Designing a minibinder against Group 1 truncated hemoglobin

The target was Group 1 truncated hemoglobin: MRTTTRLFCVTLIALSFVSTAFAQQPTLYKRLGGYDALAAVTDDFIGRLATDPQIGRFFKGSSADSLKRIRQHVVDFLCNATGGPCFYIGRDMKTVHTGLNITEDDWNASVKHLVATLDKFKVPEREKNEVLAAISGLKGDIAGR

The starting binder was: SDEEDDEALRRFRRKMERFRRRMRRIAADPEYDEGDRHEARIMLLVVPPLAIMLMVIFERMRQ

Modelled complex:
């Protein structure tokens, strides 16, 4: 056990190596600008959707608290998924029923708002086009359900 | 390193895809409360576009 335990303490060698790597290679979360950056892009995008005459109907009847809750779930997911210190807890909560379905026109309108968010954060045209290409296939999965 | 970045991006993409599939299942399944299904639809409108945007931005940052 002592020799094997000393091999587990060789994790100190791995920790030294890993510590050097971590000191020079922060998480994706930190490199994207951390919580404030994720919150800023989320707030801008959700704000555009919520005030759009068409998409805003998904948020109609939602209180300011409900909108803040949805916003918080998005930011927590992005934070967790990029290696940040947040937890995204799956939902099992009562909410007001709306009966609305996402149409192709809704999706198209949301994509135009995403472009506006990309423009606000000065994302270059090449990257903007890459984003648009990558999300073009999601319409069939998301709209019409 | 580039290898650590690649792993982080693959992990982020996998988490986003699992999330999208979960939200799609919730939105489509009448066994879920309609409020849950409605929020899942909103999450589908918001999360995948933002996640893809962040992946693209990160790729540019590391060039």
């Amino acid at each position: 056990m002592r020799t094997t335990t000393r091999l587990f303490c060789v994790t100190l060698i791995a920790l030294s190596f890993v510590s050097t790597a971590f000191a020079q290679q922060p998480t994706l979360y930190k490199r994207l600008g951390g919580y404030d950056a994720l919150a800023a892009v989320t707030d801008d995008f959700i704000g555009r959707l919520a005030t759009d005459p068409q998409i805003g109907r998904f948020f109609k009847g939602s209180s300011a608290d409900s909108l803040k809750r949805i916003r918080q779930h998005v930011v927590d997911f992005l934070c967790n998924a990029t290696g940040g210190p947040c937890f995204y807890i799956g939902r099992d909560m009562k909410t007001v029923h709306t009966g609305l379905n996402i149409t192709e026109d809704d999706w198209n309108a949301s994509v135009k708002h995403l472009v506006a968010t990309l423009d606000k954060f000065k994302v270059p045209e090449r990257e903007k086009n890459e984003v648009l290409a990558a999300i073009s296939g999601l319409k069939g999965d998301i709209a019409g359900r | 390193s580039d290898e650590e970045d690649d792993e982080a991006l693959r992990r982020f993409r996998r988490k986003m895809e699992r999330f999208r599939r979960r939200m799609r299942r919730i939105a489509a399944d009448p066994e879920y409360d309609e409020g849950d299904r409605h929020e899942a639809r909103i999450m589908l409108l918001v999360v995948p576009p933002l996640a893809i945007m962040l992946m693209v931005i990160f790729e540019r940052m590391r060039q």

Every structure and binding outcome here was predicted by modelling rather than measured.

1. The first step made V47W and R60L in the starting binder, the first incumbent. V47 had packed against target V74 and F77, and R60 had formed a salt bridge with target E127. The predicted consequence was greatly weakened binding, so the incumbent stayed. No reliable pose emerged. Tryptophan may have crowded a site suited to valine, though the loss of charge could also have mattered.

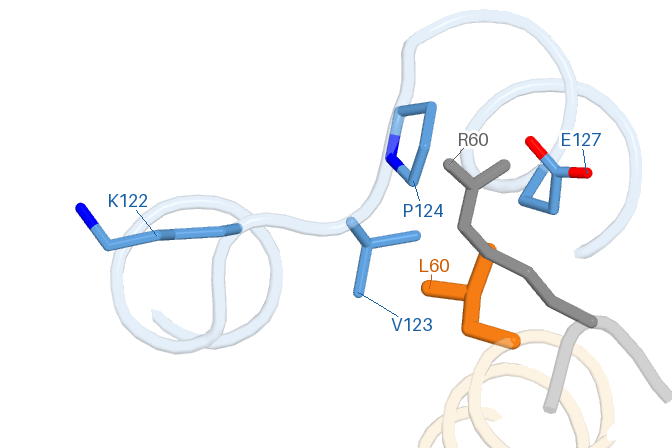
R60L near target P124 and E127, with the old side chain gray, the new one orange and target residues blue. Each close-up shows one of several predicted models, with close polar atoms joined by dashes; the text follows the consensus of the predictions, so the two can differ.

2. This step combined S1L, D33K, M53Y and L54V. S1 and D33 had lain against target loops, M53 against target V41, L118 and V131, and L54 against target L32, L38 and L78. The computed verdict was much worse binding. The binder could not be placed with confidence, perhaps because one hydrophobic site was overfilled and its neighbor underfilled.

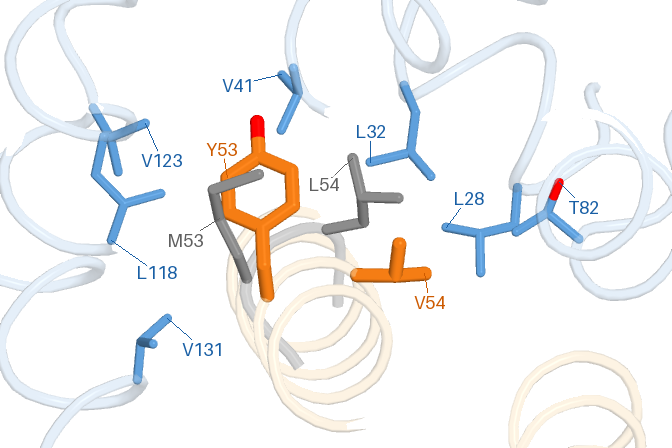
M53Y and L54V among target L32, V41, L118 and V131.

3. E4G removed a first-helix side chain that had rested on target Q25. The mutation had a neutral influence on predicted binding and was not kept. Glycine made no lasting contact, and binder D36 lost its salt bridge to target R91, suggesting that neither interaction was essential.

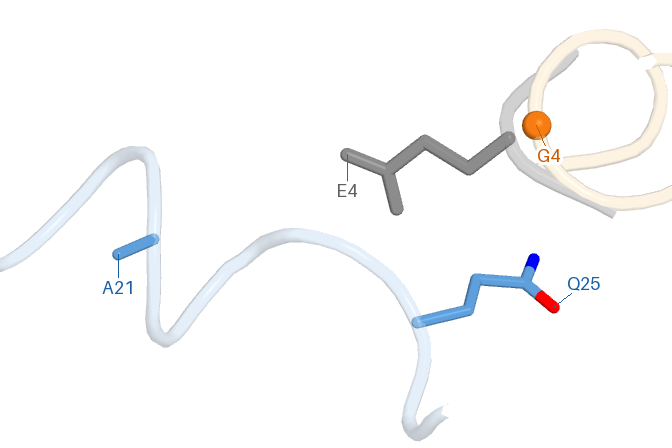
E4G beside target A21 and Q25.

4. G35A and H38R altered the start of the second helix. G35 had lacked a stable partner, while H38 had packed against target F58 and hydrogen-bonded to its backbone. Versus the incumbent, the pair was predicted to be equivalent and was set aside. A35 stayed free, and R38 kept the packing while bonding to the backbone of target K60 and G61, plausibly an even exchange.

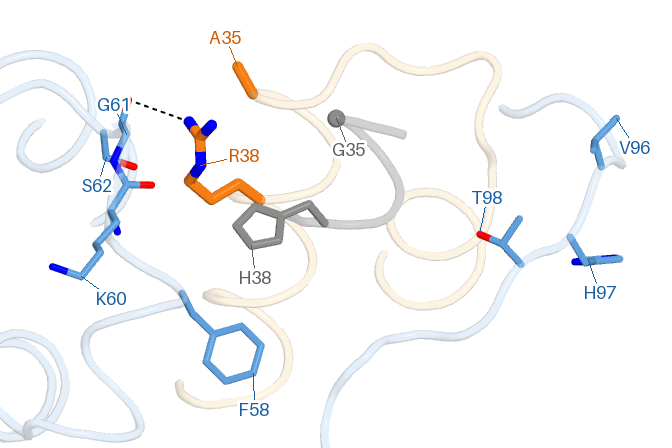
H38R and G35A near target F58, K60, G61 and H97.

5. F12Y and I52V changed one residue in each helix. F12 had touched target L28, A81 and T82, and I52 target V131, A134, I135 and L138. Judged against the incumbent, the pair diminished predicted binding. Y12 kept the same partners, but V52 no longer reached target L138. Either the shorter side chain or the added hydroxyl could have been responsible.

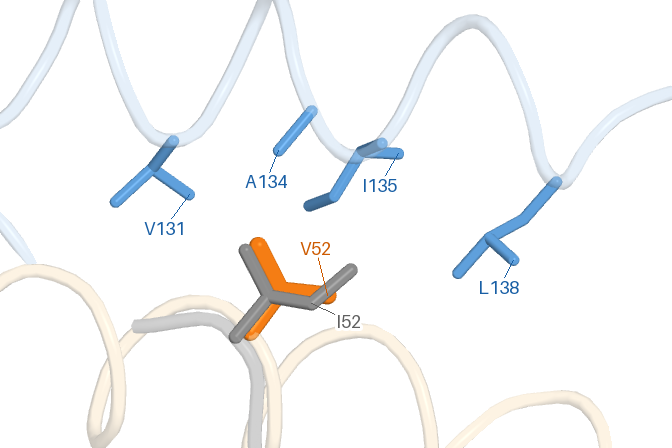
I52V against target V131, A134, I135 and L138.

6. L9W and V46W introduced two tryptophans. L9 had only grazed target L28, whereas V46 had nestled among target F45, I46 and V74. The expected consequence was far weaker binding. Modelling gave no dependable pose, possibly because the valine's site lacked room for a double ring.

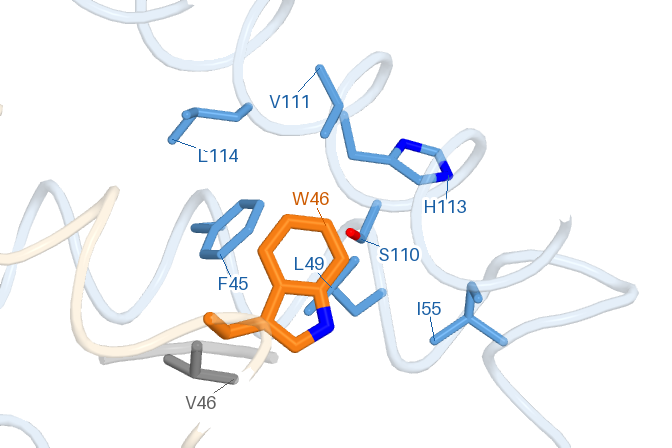
V46W, laid onto the earlier design's pose, near target F45, L49 and L114.

7. D36E lengthened by one carbon an acidic side chain that had paired with target R91. The modelled verdict was improved binding, and this variant became the incumbent. E36 lay against target D92 instead, and binder L50 gained contact with target V41. These small shifts did not clearly explain the gain.

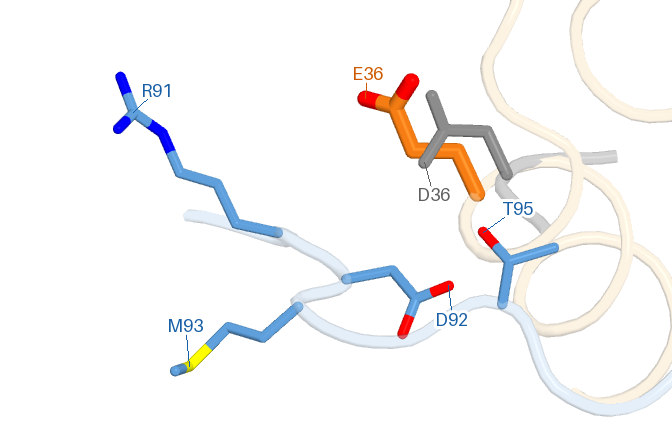
D36E beside target R91, D92 and M93.

8. E4F, E36P, L45A and V47L came together. E4 had contacted target Q25, and E36 target D92. L45 had packed against target F58 and I102, and V47 against target V74 and F77. The set was predicted to strongly disfavor binding, and no trustworthy complex formed. Proline may have disturbed the helix, alanine left a cavity, or leucine crowded its site.

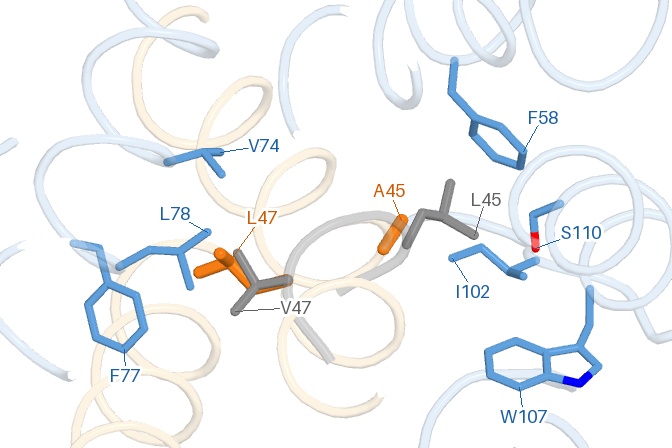
L45A and V47L among target F58, V74, F77 and I102.

9. I52L and F58V lay late in the second helix, where I52 had spanned target V131 to L138 and binder F58 had covered target L28 and R31. Versus the incumbent, computed binding was much weaker. L52 lost target V131, and V58 traded target R31 for L32. Both replacements were hydrophobic, so shape probably mattered beyond greasiness alone.

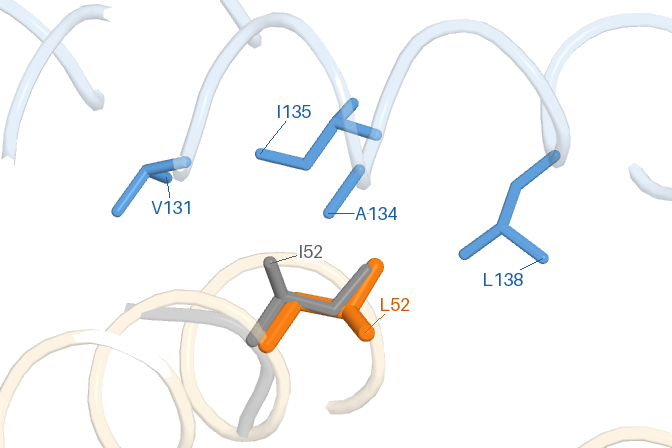
I52L against target V131, A134, I135 and L138.

10. A8M and E39Y enlarged two side chains. A8 had scarcely reached target L28, and E39 had hydrogen-bonded to target H73. Judged against the incumbent, the pair improved predicted binding and was carried forward. M8 packed against target T27, L28 and R31. Y39 hydrogen-bonded to target H73 and Y88 and also touched target M93. Both probably filled unused space, though their contributions could not be separated.

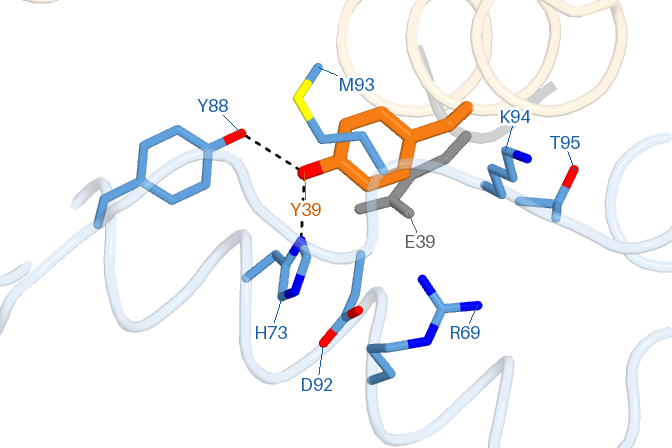
E39Y among target H73, Y88 and M93.

11. F12M put a flexible chain in place of the ring that had contacted target L28, A81 and T82. The predicted consequence was preserved binding, and the incumbent stayed. M12 kept only target A81 and T82, while binder K15 gained hydrogen bonds to target N80, which may have compensated.

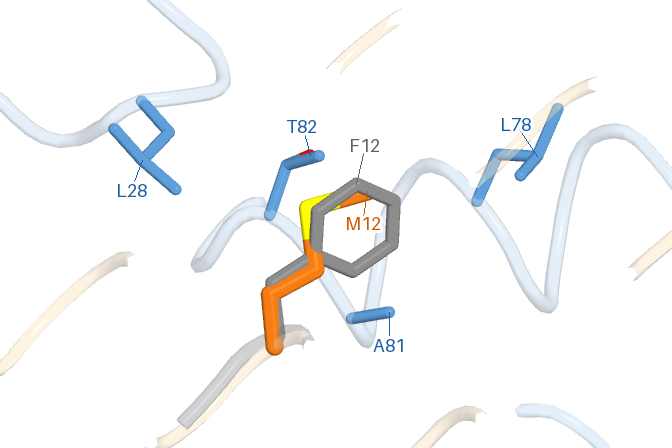
F12M near target L28, A81 and T82.

12. R41N and I42M changed neighbors in the second helix. R41 had leaned on target I102, and I42 on target F58, F59 and I70. The computed verdict was steady binding, and neither mutation was adopted. N41 added a hydrogen bond to target R145, while M42 lost target F58, so gains and losses may have cancelled.

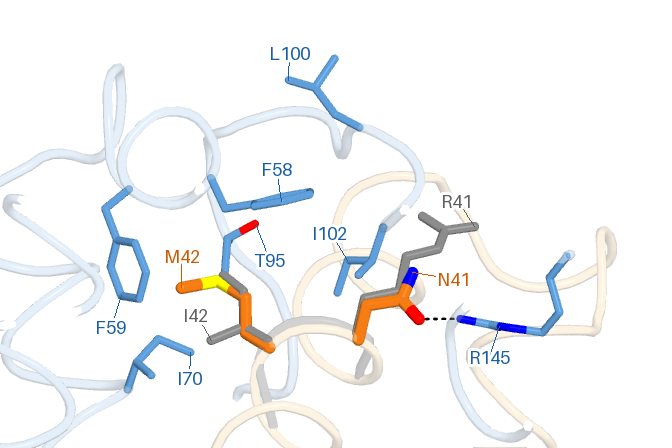
I42M and R41N among target F58, F59, I70, I102 and R145.

13. F19Y added a hydroxyl to a first-helix ring that had packed against target F77 and Y88. Its modelled influence on binding was neutral, and it was not retained. Y19 held both aromatic partners, suggesting that the ring did the work and the hydroxyl was merely tolerated.

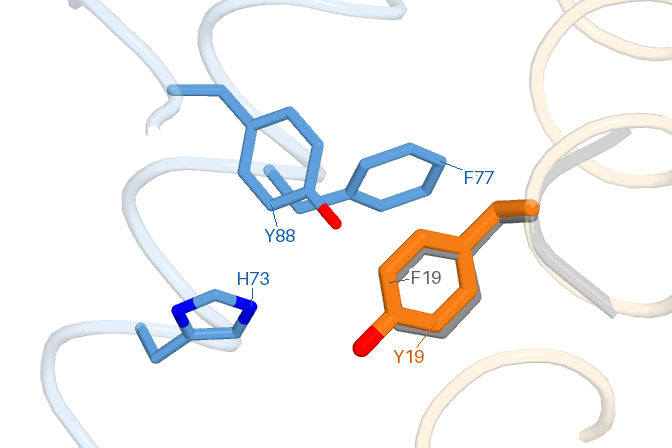
F19Y beside target H73, F77 and Y88.

14. F12M returned with R25E, I57V and R60A. F12 had touched target L28, A81 and T82, I57 target V123, and R60 target P124 and E127; R25 had no regular partner. Versus the incumbent, binding was predicted to be stronger, and all four mutations were kept. M12 and V57 retained their contacts, A60 touched only target E127, and E25 remained free. Binder K15 again bonded to target N80. Since F12M alone had been neutral, the gain probably needed at least one of the other mutations, but the contacts did not reveal which.

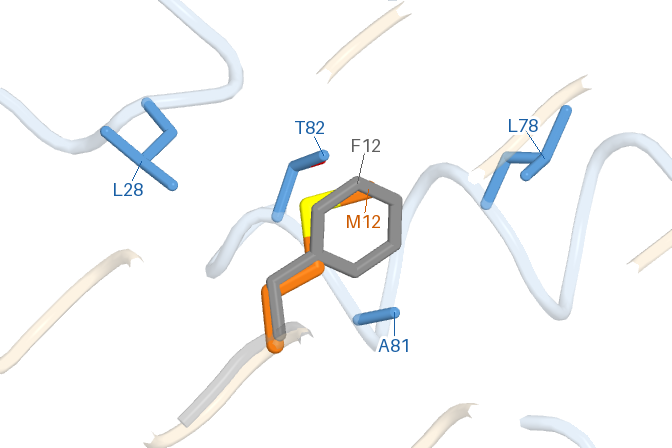
F12M among target L28, L78, A81 and T82.

15. P48T and L50A altered the middle of the second helix. P48 had met target L138, and L50 had sat among target T42, F45 and L78. Judged against the incumbent, the pair sharply diminished expected binding. T48 shifted to target I142, and A50 reached only target L78. Alanine likely left a hydrophobic gap, and removing proline may have changed the helix's bend.

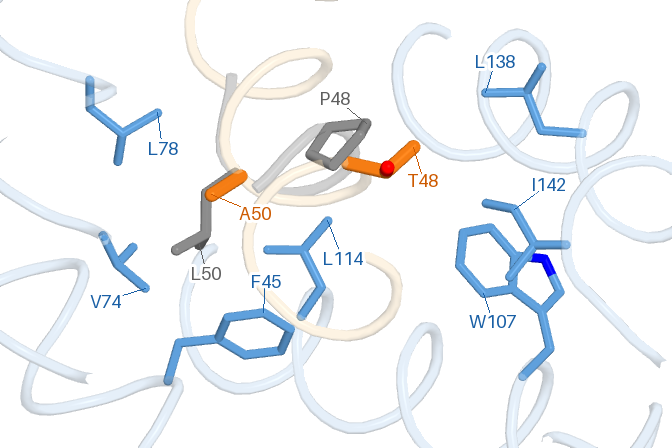
L50A and P48T among target F45, L78, L138 and I142.

16. This step made S1L, K15H, F19W and F58W. S1 had brushed target Q25, and K15 had hydrogen-bonded to target N80. F19 had rested on target F77 and Y88, and binder F58 on target L28 and R31. The computed consequence was severely weakened binding, with no convincing pose. Oversized rings or the loss of lysine's hydrogen bonds were plausible causes.

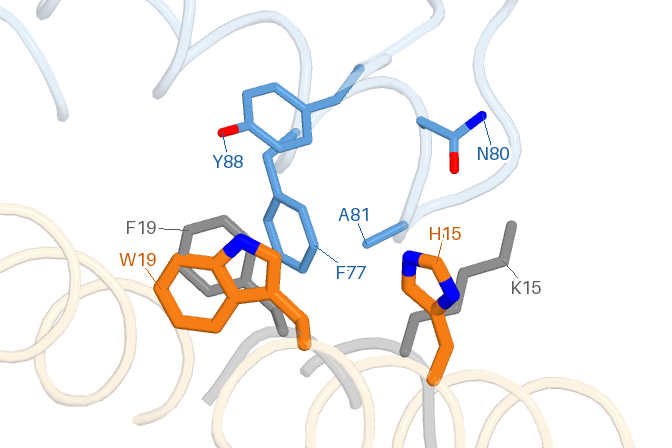
K15H and F19W, laid onto the earlier design's pose, near target F77, N80, A81 and Y88.

17. Y39R and V46L came next. Y39 had bonded to target H73 and Y88 and packed along target M93 to T95, while V46 had contacted target F45, I46 and V74. The predicted verdict was far worse binding, and the binder's placement was uncertain. Arginine may have failed to replace the ring's packing, or leucine may have been too large for the valine's site.

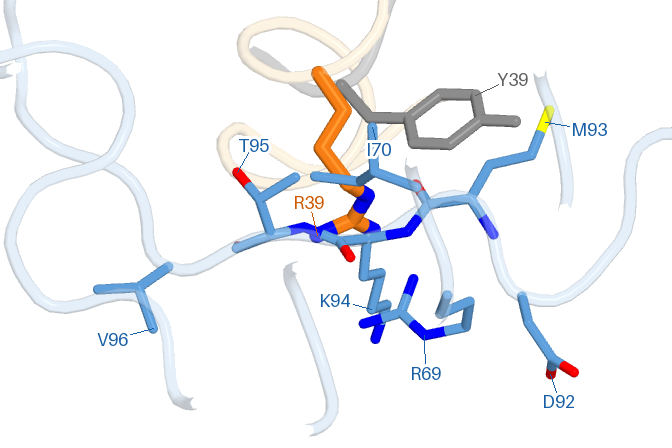
Y39R, laid onto the earlier design's pose, near target R69, I70, M93 and K94.

18. D6E, F19M, R22E and E34P were combined. D6 and R22 had made no persistent contact, F19 had touched target F77 and Y88, and E34 target H97. Together the mutations disfavored modelled binding. E6 and E22 stayed free and P34 kept its partner, but M19 lost target Y88, as did the hydrogen bond from binder Y39. A loosened aromatic cluster was one possible explanation.

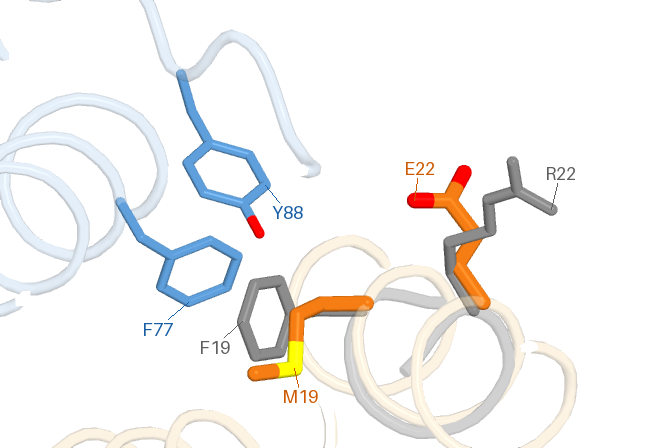
F19M and R22E near target F77 and Y88.

The best design overall came from step 14 and carried A8M, F12M, R25E, D36E, E39Y, I57V and R60A. It was predicted to bind far better than the start, with a confidently modelled interface.

Its sequence was: SDEEDDEMLRRMRRKMERFRRRMREIAADPEYDEGERHYARIMLLVVPPLAIMLMVVFEAMRQ

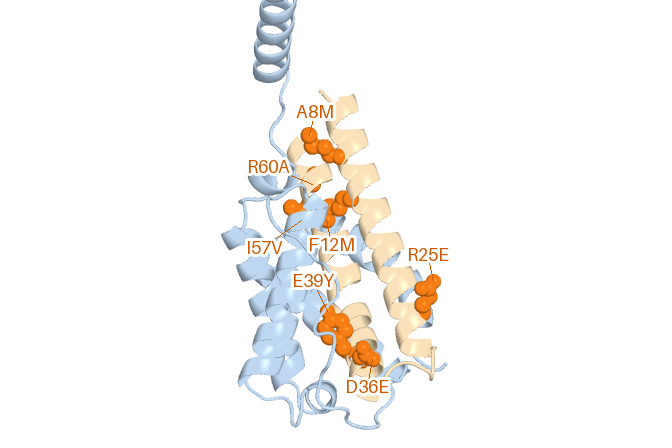
The whole final complex, with the target pale blue, the binder pale orange and the side chains that differ from the start as orange spheres.

The predictions favored a binder whose second helix carried the interface with closely fitted hydrophobic side chains: valines at 46 and 47, leucines at 45, 50 and 54, isoleucine at 52, methionine at 53 and phenylalanine at 58. Variants that enlarged, shortened or rebranched these residues all fared worse, although each carried several mutations, so no single position was shown to be essential.

Predicted gains came from around that core. They favored glutamate at binder position 36 and, as a pair, methionine at 8 against target L28 and tyrosine at 39 bonding to target H73 and Y88. Binder position 19 accepted phenylalanine or tyrosine, position 12 accepted phenylalanine or methionine, and positions 4, 38, 41 and 42 tolerated some change. The choices to avoid, on these predictions, were combinations that put tryptophan into the interface or cut its core leucines down to smaller residues.